# Minibinder design against a Bacillota single-stranded DNA-binding protein

The target was a single-stranded DNA-binding protein from Bacillota.

Target sequence: MNKVFLIGRMTSEPELRYTNTQTAVLRFSVALDRGKDKNGADRGADFPSVLAFGRTAENLSKFVGKGNRVAIDGHIHTGKYTKQNGDTVYTTDVIVDRVEFIDWKESGPKPDNQAPAGFETISDDDVPF

Starting binder sequence: GSYYQYELLASLYYLSELLDDAKAADPNFSKAQARALARKSFSDEKVARFWDEFQKEIDLFFQ

Here is the predicted structure of the unmutated complex.
Amino acid sequence: MNKVFLIGRMTSEPELRYTNTQTAVLRFSVALDRGKDKNGADRGADFPSVLAFGRTAENLSKFVGKGNRVAIDGHIHTGKYTKQNGDTVYTTDVIVDRVEFIDWKESGPKPDNQAPAGFETISDDDVPF
Amino acid sequence: GSYYQYELLASLYYLSELLDDAKAADPNFSKAQARALARKSFSDEKVARFWDEFQKEIDLFFQ
């Protein structure tokens, strides 16, 4: 089983990119608040890397800005590759399978076809629940 | 979604980053060099599985 469920805030404005084969890609971090310890001191946050593709990437970039909350239903993808200079890069990303919008940009389009809380896409396709 | 499809898309994303970085470091970076780089940078298994899609990504990078 490889499943991850996250609720977190975007750490920066989304920067939508396209591969040369024209697949939309959004790579971003979400801030996962650890809450407070028993003395009320802040325990900080976790900042996992998240990777979204295609329509999901476009819709995340369109509806969500820095500081907005998203609910992510995804899975872990690990990999590595070697740079031209010989350095090996090890990657760990949460791949988005489904997104739920909690907060969104005030000045942009709104996700009109967002289902009630759950695992629905925002493309106005079938509601899974 | 299919885990195969996501493995391909993630590999294409990191390939595109690798191509951008290589071109930025060497303005004379060529398509032949990009093919050699992709074969060296990814595992033999990924190259064997995804080579057609890697070549499409590279070809379009140089259009």
């Amino acid at each position: 089983m490889n499943k991850v469920f996250l609720i977190g805030r975007m750490t920066s404005e989304p920067e939508l990119r396209y591969t040369n084969t024209q697949t939309a890609v959004l790579r971003f971090s979400v801030a996962l608040d650890r809450g407070k310890d028993k003395n009320g001191a802040d325990r900080g946050a976790d900042f996992p890397s998240v990777l979204a593709f295609g329509r999901t990437a476009e819709n995340l970039s369109k509806f969500v800005g820095k500081g907005n909350r998203v609910a992510i239903d995804g899975h872990i993808h690990t990999g590595k590759y070697t740079k031209q200079n010989g350095d090996t890069v090890y990657t760990t990303d949460v791949i988005v399978d489904r997104v739920e919008f909690i907060d969104w940009k005030e000045s942009g389009p709104k996700p009109d076809n967002q289902a009630p809380a759950g695992f629905e896409t925002i493309s106005d396709d079938d509601v899974p629940f | 979604g299919s885990y195969y499809q996501y493995e391909l898309l993630a590999s294409l994303y990191y390939l595109s980053e690798l191509l951008d970085d290589a071109k930025a470091a060497d303005p004379n970076f060529s398509k032949a060099q990009a093919r050699a780089l992709a074969r060296k940078s990814f595992s033999d298994e990924k190259v064997a599985r995804f080579w057609d899609e890697f070549q499409k990504e590279i070809d379009l990078f140089f259009q």

All structures and effects on binding described here were computed, and none has been tested by experiment.

## Trial 1: K56H

Introduced into the starting binder, K56H was predicted to be neutral for binding. The lysine, in helix 3, had only grazed target T21, whereas the histidine ring rested against it. This closer contact apparently added little, and the starting design remained the baseline.

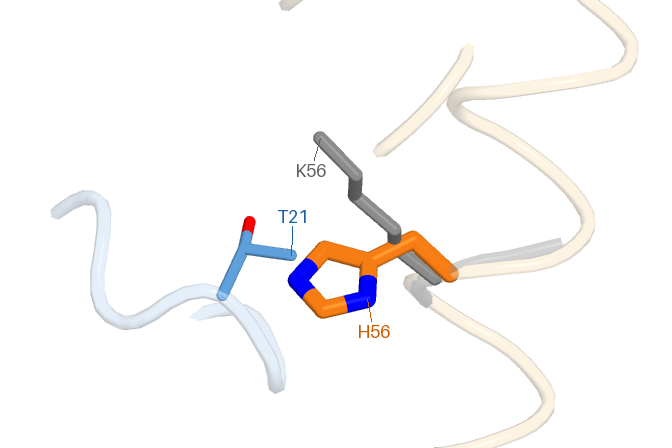
K56H near target T21, with the old side chain in gray, the new one in orange and the target's residues in blue. Throughout, dashed lines are the polar contacts of just the one model drawn; the text counts only contacts that most of the models share.

## Trial 2: S41L

The computed binding call for S41L was a large loss. In helix 2, S41 had hydrogen-bonded to the backbone of target T82, and the two backbones had also bonded directly. With leucine, the binder could not be placed reliably. Backbones this close leave little room, so the bulky side chain may have kept them apart. The change was dropped.

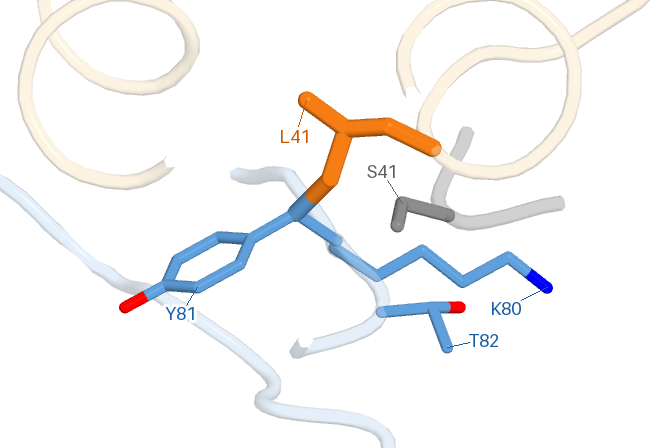
S41L beside target K80, Y81 and T82.

## Trial 3: A10I

Introducing A10I increased the binder's predicted affinity for the target. The alanine, in helix 1, had scarcely reached target L51, F53 and H77. Isoleucine packed against these and against I95, probably filling a largely hydrophobic space that a methyl group had left open.

Elsewhere, binder E7 gained a hydrogen bond to target H77 and binder D44 met target K80, while binder L18 lost touch with target K83. The A10I design became the baseline.

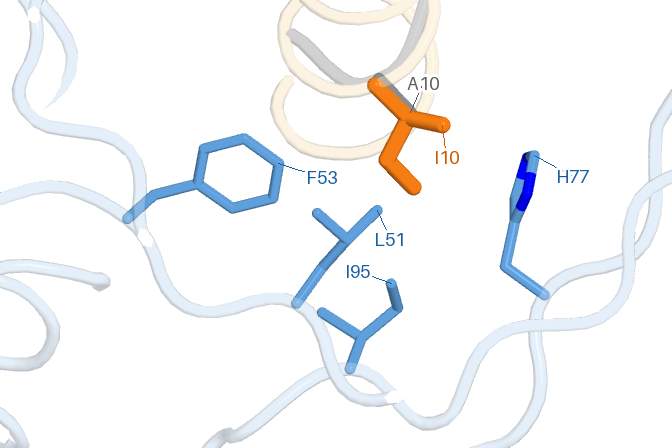
A10I among target L51, F53, H77 and I95.

## Trial 4: I10D/Y14W

With I10D/Y14W, the modeled complex seemed far more loosely bound. I10 had occupied the hydrophobic patch around target L51 and F53. Its helix 1 neighbor Y14 had lain against target R27, Y81 and T91 and hydrogen-bonded to D93.

The variant gave no dependable structure of the complex. Burying aspartate among nonpolar groups is costly, and tryptophan is larger than tyrosine and lacks its hydroxyl. Either could have been responsible, and neither was kept.

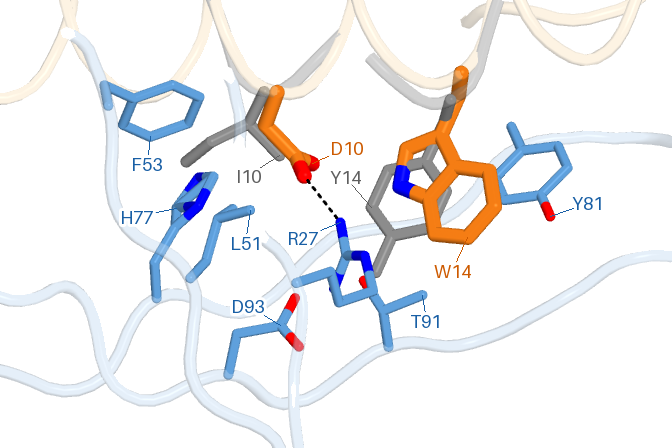
I10D/Y14W with target R27, L51, F53, H77, Y81, T91 and D93.

## Trial 5: Y13M

Y13M gave essentially no change in predicted binding. Methionine covered the same target residues as the helix 1 tyrosine had, V25, R27 and L51, suggesting that this site did not require an aromatic ring.

New contacts included binder L12 with target T19 and a backbone hydrogen bond from binder E53 to target N20. The salt bridge from binder E17 to target R17 was lost, as was the packing of binder L60 on target T21. The baseline kept Y13.

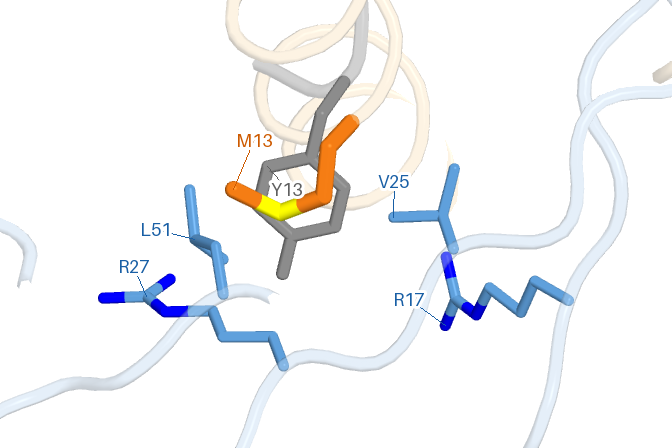
Y13M next to target R17, V25, R27 and L51.

## Trial 6: Y13L/Y14D

In the model, Y13L/Y14D was a setback for binding. Leucine preserved the contacts of position 13 with target V25, R27 and L51. Aspartate at 14 formed a salt bridge with R27 and still touched Y81, but gave up the tyrosine's packing on T91 and its hydrogen bond to D93. Binder I10 also lost target I95, although binder L18 gained Y81 and K83.

The salt bridge may have been a poor trade for the ring and hydroxyl, especially with another acid, target D93, nearby. Leucine's share of the loss could not be separated out, and both changes were discarded.

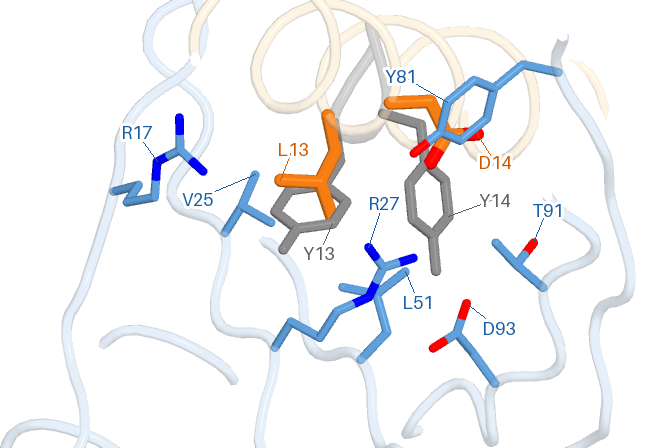
Y13L/Y14D with target R17, V25, R27, L51, Y81, T91 and D93.

## Trial 7: S41A

The predicted call for S41A against the target was a gain. Alanine gave up the serine's side-chain hydrogen bond but kept the backbone-to-backbone bond with target T82. Binder L18 now packed on target Y81 and K83, while binder D44 left K80.

Taken with S41L, this suggested that position 41 needed a small side chain more than a hydroxyl. Alanine's preference for helices may also have helped. S41A joined A10I in the baseline.

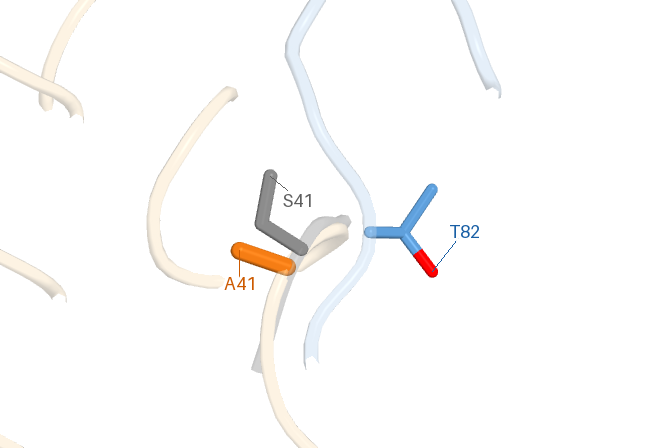
S41A beside target T82.

## Trial 8: E7L

Introducing E7L decreased the computed affinity. The helix 1 glutamate had both packed against target H77 and hydrogen-bonded to it, whereas leucine only brushed it. Binder L18 also lost target Y81 and K83.

New contacts, including binder L8 on target F129 and a hydrogen bond from binder Y13 to target R27, did not compensate. A long, acidic side chain seemed to suit the histidine better than a nonpolar one, and E7 stayed.

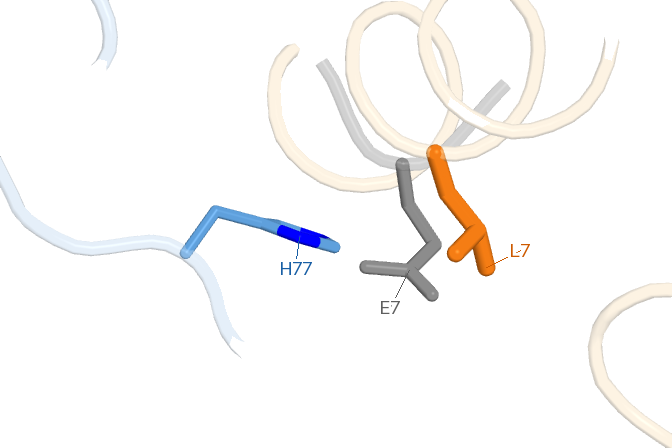
E7L near target H77.

## Trial 9: E7N

With E7N, the complex was predicted to be much more loosely bound. Asparagine still hydrogen-bonded to target H77 but no longer packed against it. Binder L18 lost target K83, and binder E57 lost a hydrogen bond to target N20.

These modest differences did not fully explain so large a drop. A hydrogen bond alone was evidently insufficient, and glutamate's charge or reach may have mattered. The baseline was unchanged.

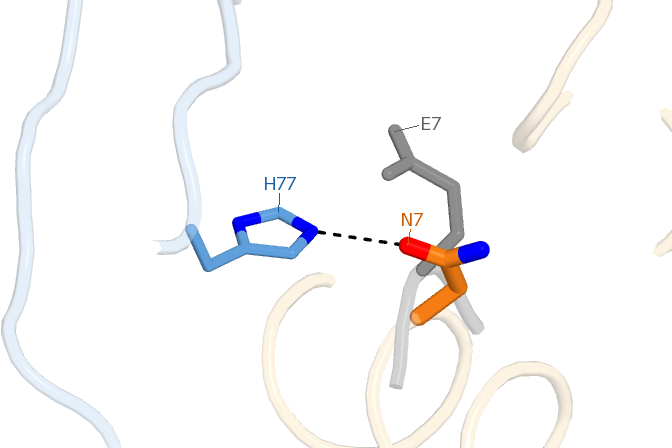
E7N near target H77.

## Trial 10: Q5E

Q5E left predicted binding about the same. The glutamine, early in helix 1, had made only glancing contact with D126 in the target's acidic tail, and glutamate found no lasting partner. The position seemed too peripheral for the added charge to matter, and Q5 was retained.

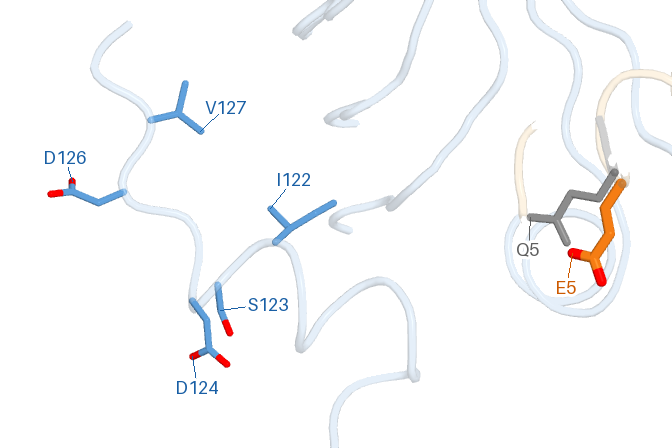
Q5E with target I122, S123, D124, D126 and V127.

## Trial 11: Y6E/E57L

Introduced together, Y6E/E57L were a predicted improvement for binding. In helix 1, Y6 had packed on target F53, H75 and I95 and hydrogen-bonded to D97. Glutamate kept the I95 contact and hydrogen-bonded to H75 instead. In helix 3, E57 had touched target T19 and N20 and bonded to the side chains and backbone of N20 and T21. Leucine kept only the packing on T19.

The binder shifted on the target, with its Y14 gaining contact with R27 and its L60 leaving N20. The new position may have fitted better, or the polar contacts of E57 may barely have repaid the cost of shedding water. Neither change could be credited alone, and both entered the baseline.

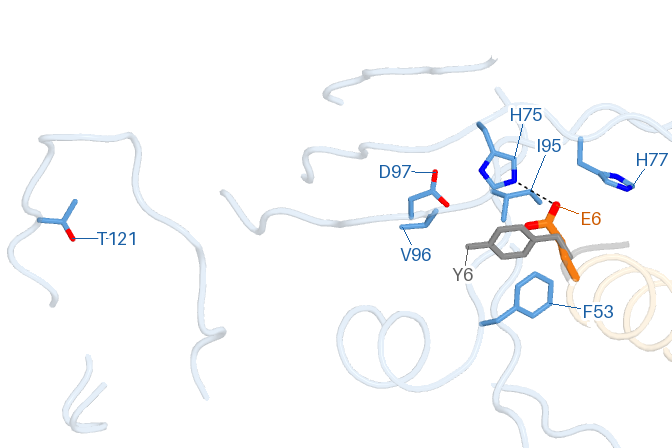
Y6E with target F53, H75, H77, I95, V96, D97 and T121.

## Trial 12: E53R

The modeled binding call for E53R was a loss. The helix 3 glutamate had had no consistent partner on the target, while arginine reached the terminal F129. The binder moved, bringing its Q5 against target I122 and V127 and separating its L18 from K83.

Contacts with a probably flexible tail may have been worth too little to offset the displacement. The change was not kept.

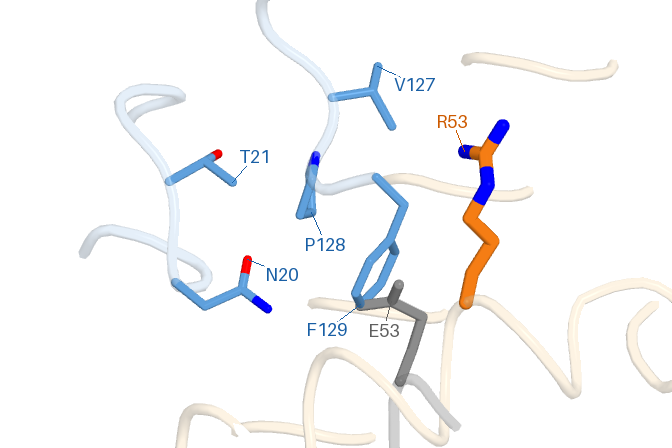
E53R with target N20, T21, V127, P128 and F129.

## Trial 13: E7N

Introducing E7N, this time into the baseline containing Y6E/E57L, decreased the predicted affinity. Both glutamate and asparagine hydrogen-bonded to target H77. Binder L18 again lost target K83, while binder K40 gained packing on T82 and a hydrogen bond to the Q84 backbone.

The penalty was smaller than in trial 9, but it again suggested that a shorter, neutral amide could not stand in for glutamate. E7 remained.

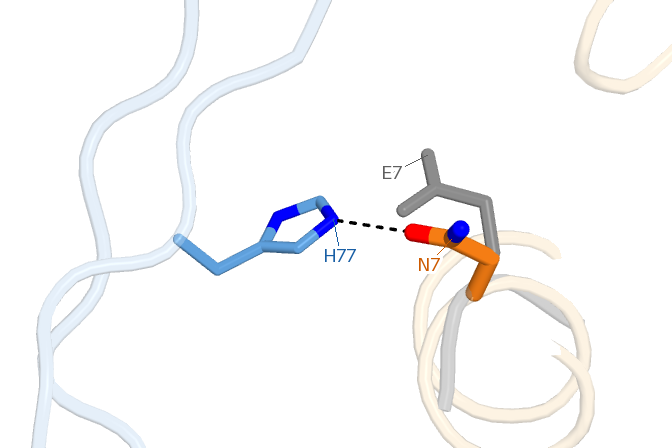
E7N near target H77, with the old binder superimposed on the new pose.

## Trial 14: E6L/F42Q

With E6L/F42Q, the computed complex seemed more loosely bound. Leucine at 6 packed on target F53 but gave up the glutamate's hydrogen bond to H75 and its contact with I95. In the loop after helix 2, F42 had rested on target Y81, which glutamine hardly reached.

Losing either the polar bond or the aromatic packing could have accounted for the result. The baseline kept E6 and F42.

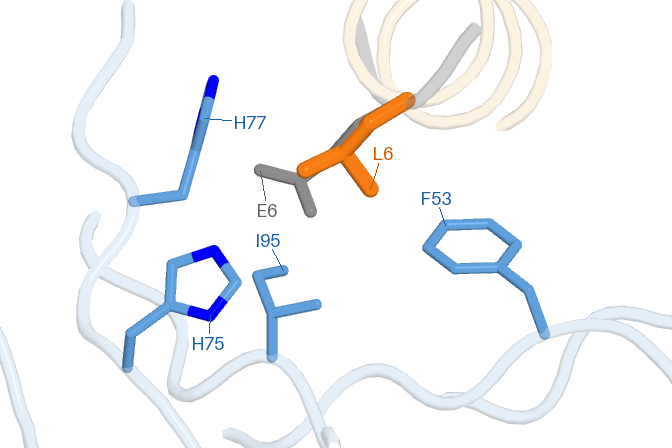
E6L among target F53, H75, H77 and I95.

## Trial 15: A22Q/F42I

A22Q/F42I gave a worse binder by prediction. At position 22 in helix 1, glutamine only skimmed target Q84, as alanine had. Isoleucine at 42 made no stable contact to replace that of phenylalanine with target Y81. The binder shifted, and its L18 lost target K83.

Together with trial 14, this hinted that position 42 needed phenylalanine's ring or reach rather than hydrophobicity alone, though it was never varied by itself. Both changes were dropped.

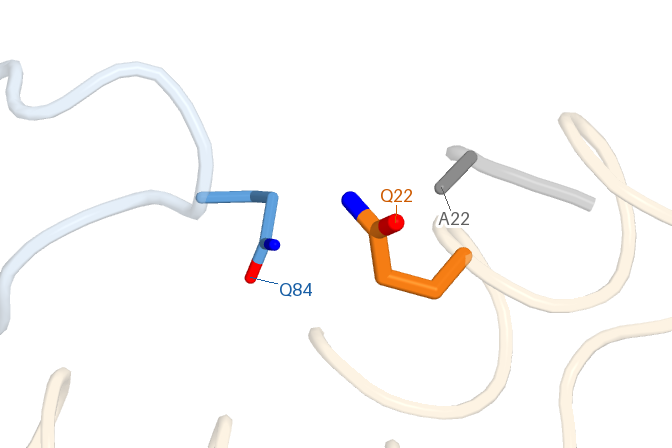
A22Q near target Q84.

## Trial 16: E17L

In this binder, E17L was computed to be a neutral change for binding. By now E17, in helix 1, formed its salt bridge with target R27 rather than R17. Leucine touched both arginines only lightly. Binder Y14 lost its packing on R27, while binder E6 gained packing on H75.

The salt bridge apparently contributed little overall, as is common for ion pairs exposed to water. E17 stayed in the baseline.

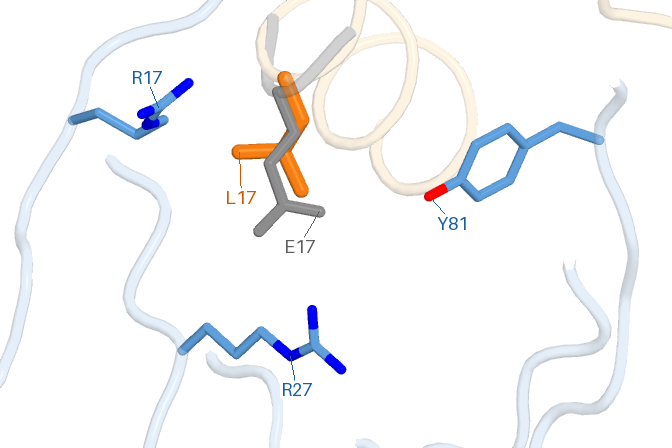
E17L with target R17, R27 and Y81.

## Trial 17: E7S

The predicted call for E7S was a loss of binding. Serine made only faint contact with target H77 and lacked the glutamate's hydrogen bond. New packing by binder K40, D44 and L57, on target T82, K80 and N20 respectively, did not make up for it. Like leucine and asparagine, serine was shorter than glutamate and uncharged, so either property could have mattered. The change was not carried forward.

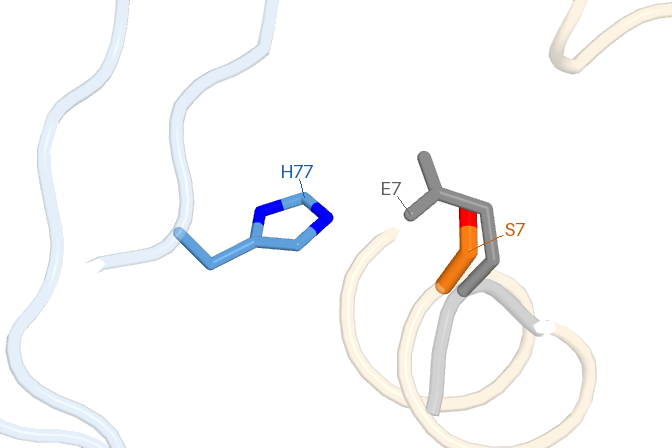
E7S near target H77.

## The resulting design

The best design was the baseline from trial 11, carrying Y6E/A10I/S41A/E57L. Its interface was modeled with confidence, and it was predicted to bind far better than the starting design.

Final binder sequence: GSYYQEELLISLYYLSELLDDAKAADPNFSKAQARALARKAFSDEKVARFWDEFQKLIDLFFQ

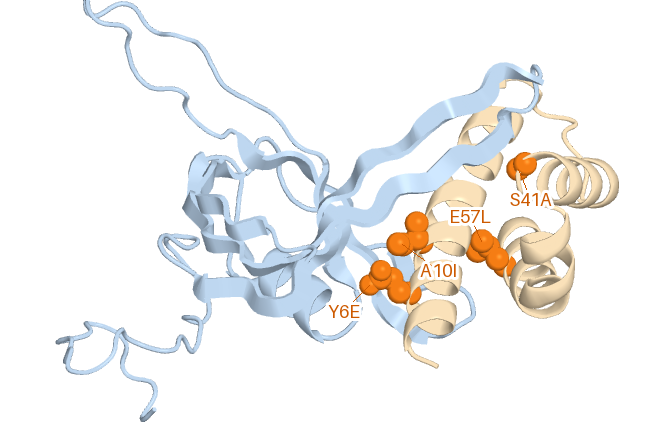
The whole final complex, with the target in pale blue, the binder in pale orange and the side chains that differ from the start as orange spheres.

## What this target wants from a binder

The predictions favored a helix laid across the target's strands, with hydrophobic side chains at its center. Binder L9 covered target T23 and F53, and I10 filled the space among L51, F53, H77 and I95 better than alanine. Position 13 took tyrosine or methionine over V25, R27 and L51. Y14 combined ring packing with a hydrogen bond to target D93, and both paired changes that removed it fared badly.

Beside this core, the models favored glutamate at 7, facing target H77, over every replacement tried. Glutamate at 6, facing H75, and leucine at 57, on T19, were favored as a pair. Binder S16, E17 and D20 met target R17 and R27, although the E17 salt bridge appeared dispensable.

Along the target strand from Y81 to K83, the predictions favored alanine at 41, with its backbone bonded to T82. Binder L18 and F42 packed on Y81, with only indirect evidence that the phenylalanine was needed.

The predictions argued against bulk at 41, shorter neutral side chains at 7 and arginine at 53. Less certainly, they argued against aspartate at 10 or 14 and against replacing F42. New contacts with the target's tail never came with a predicted gain.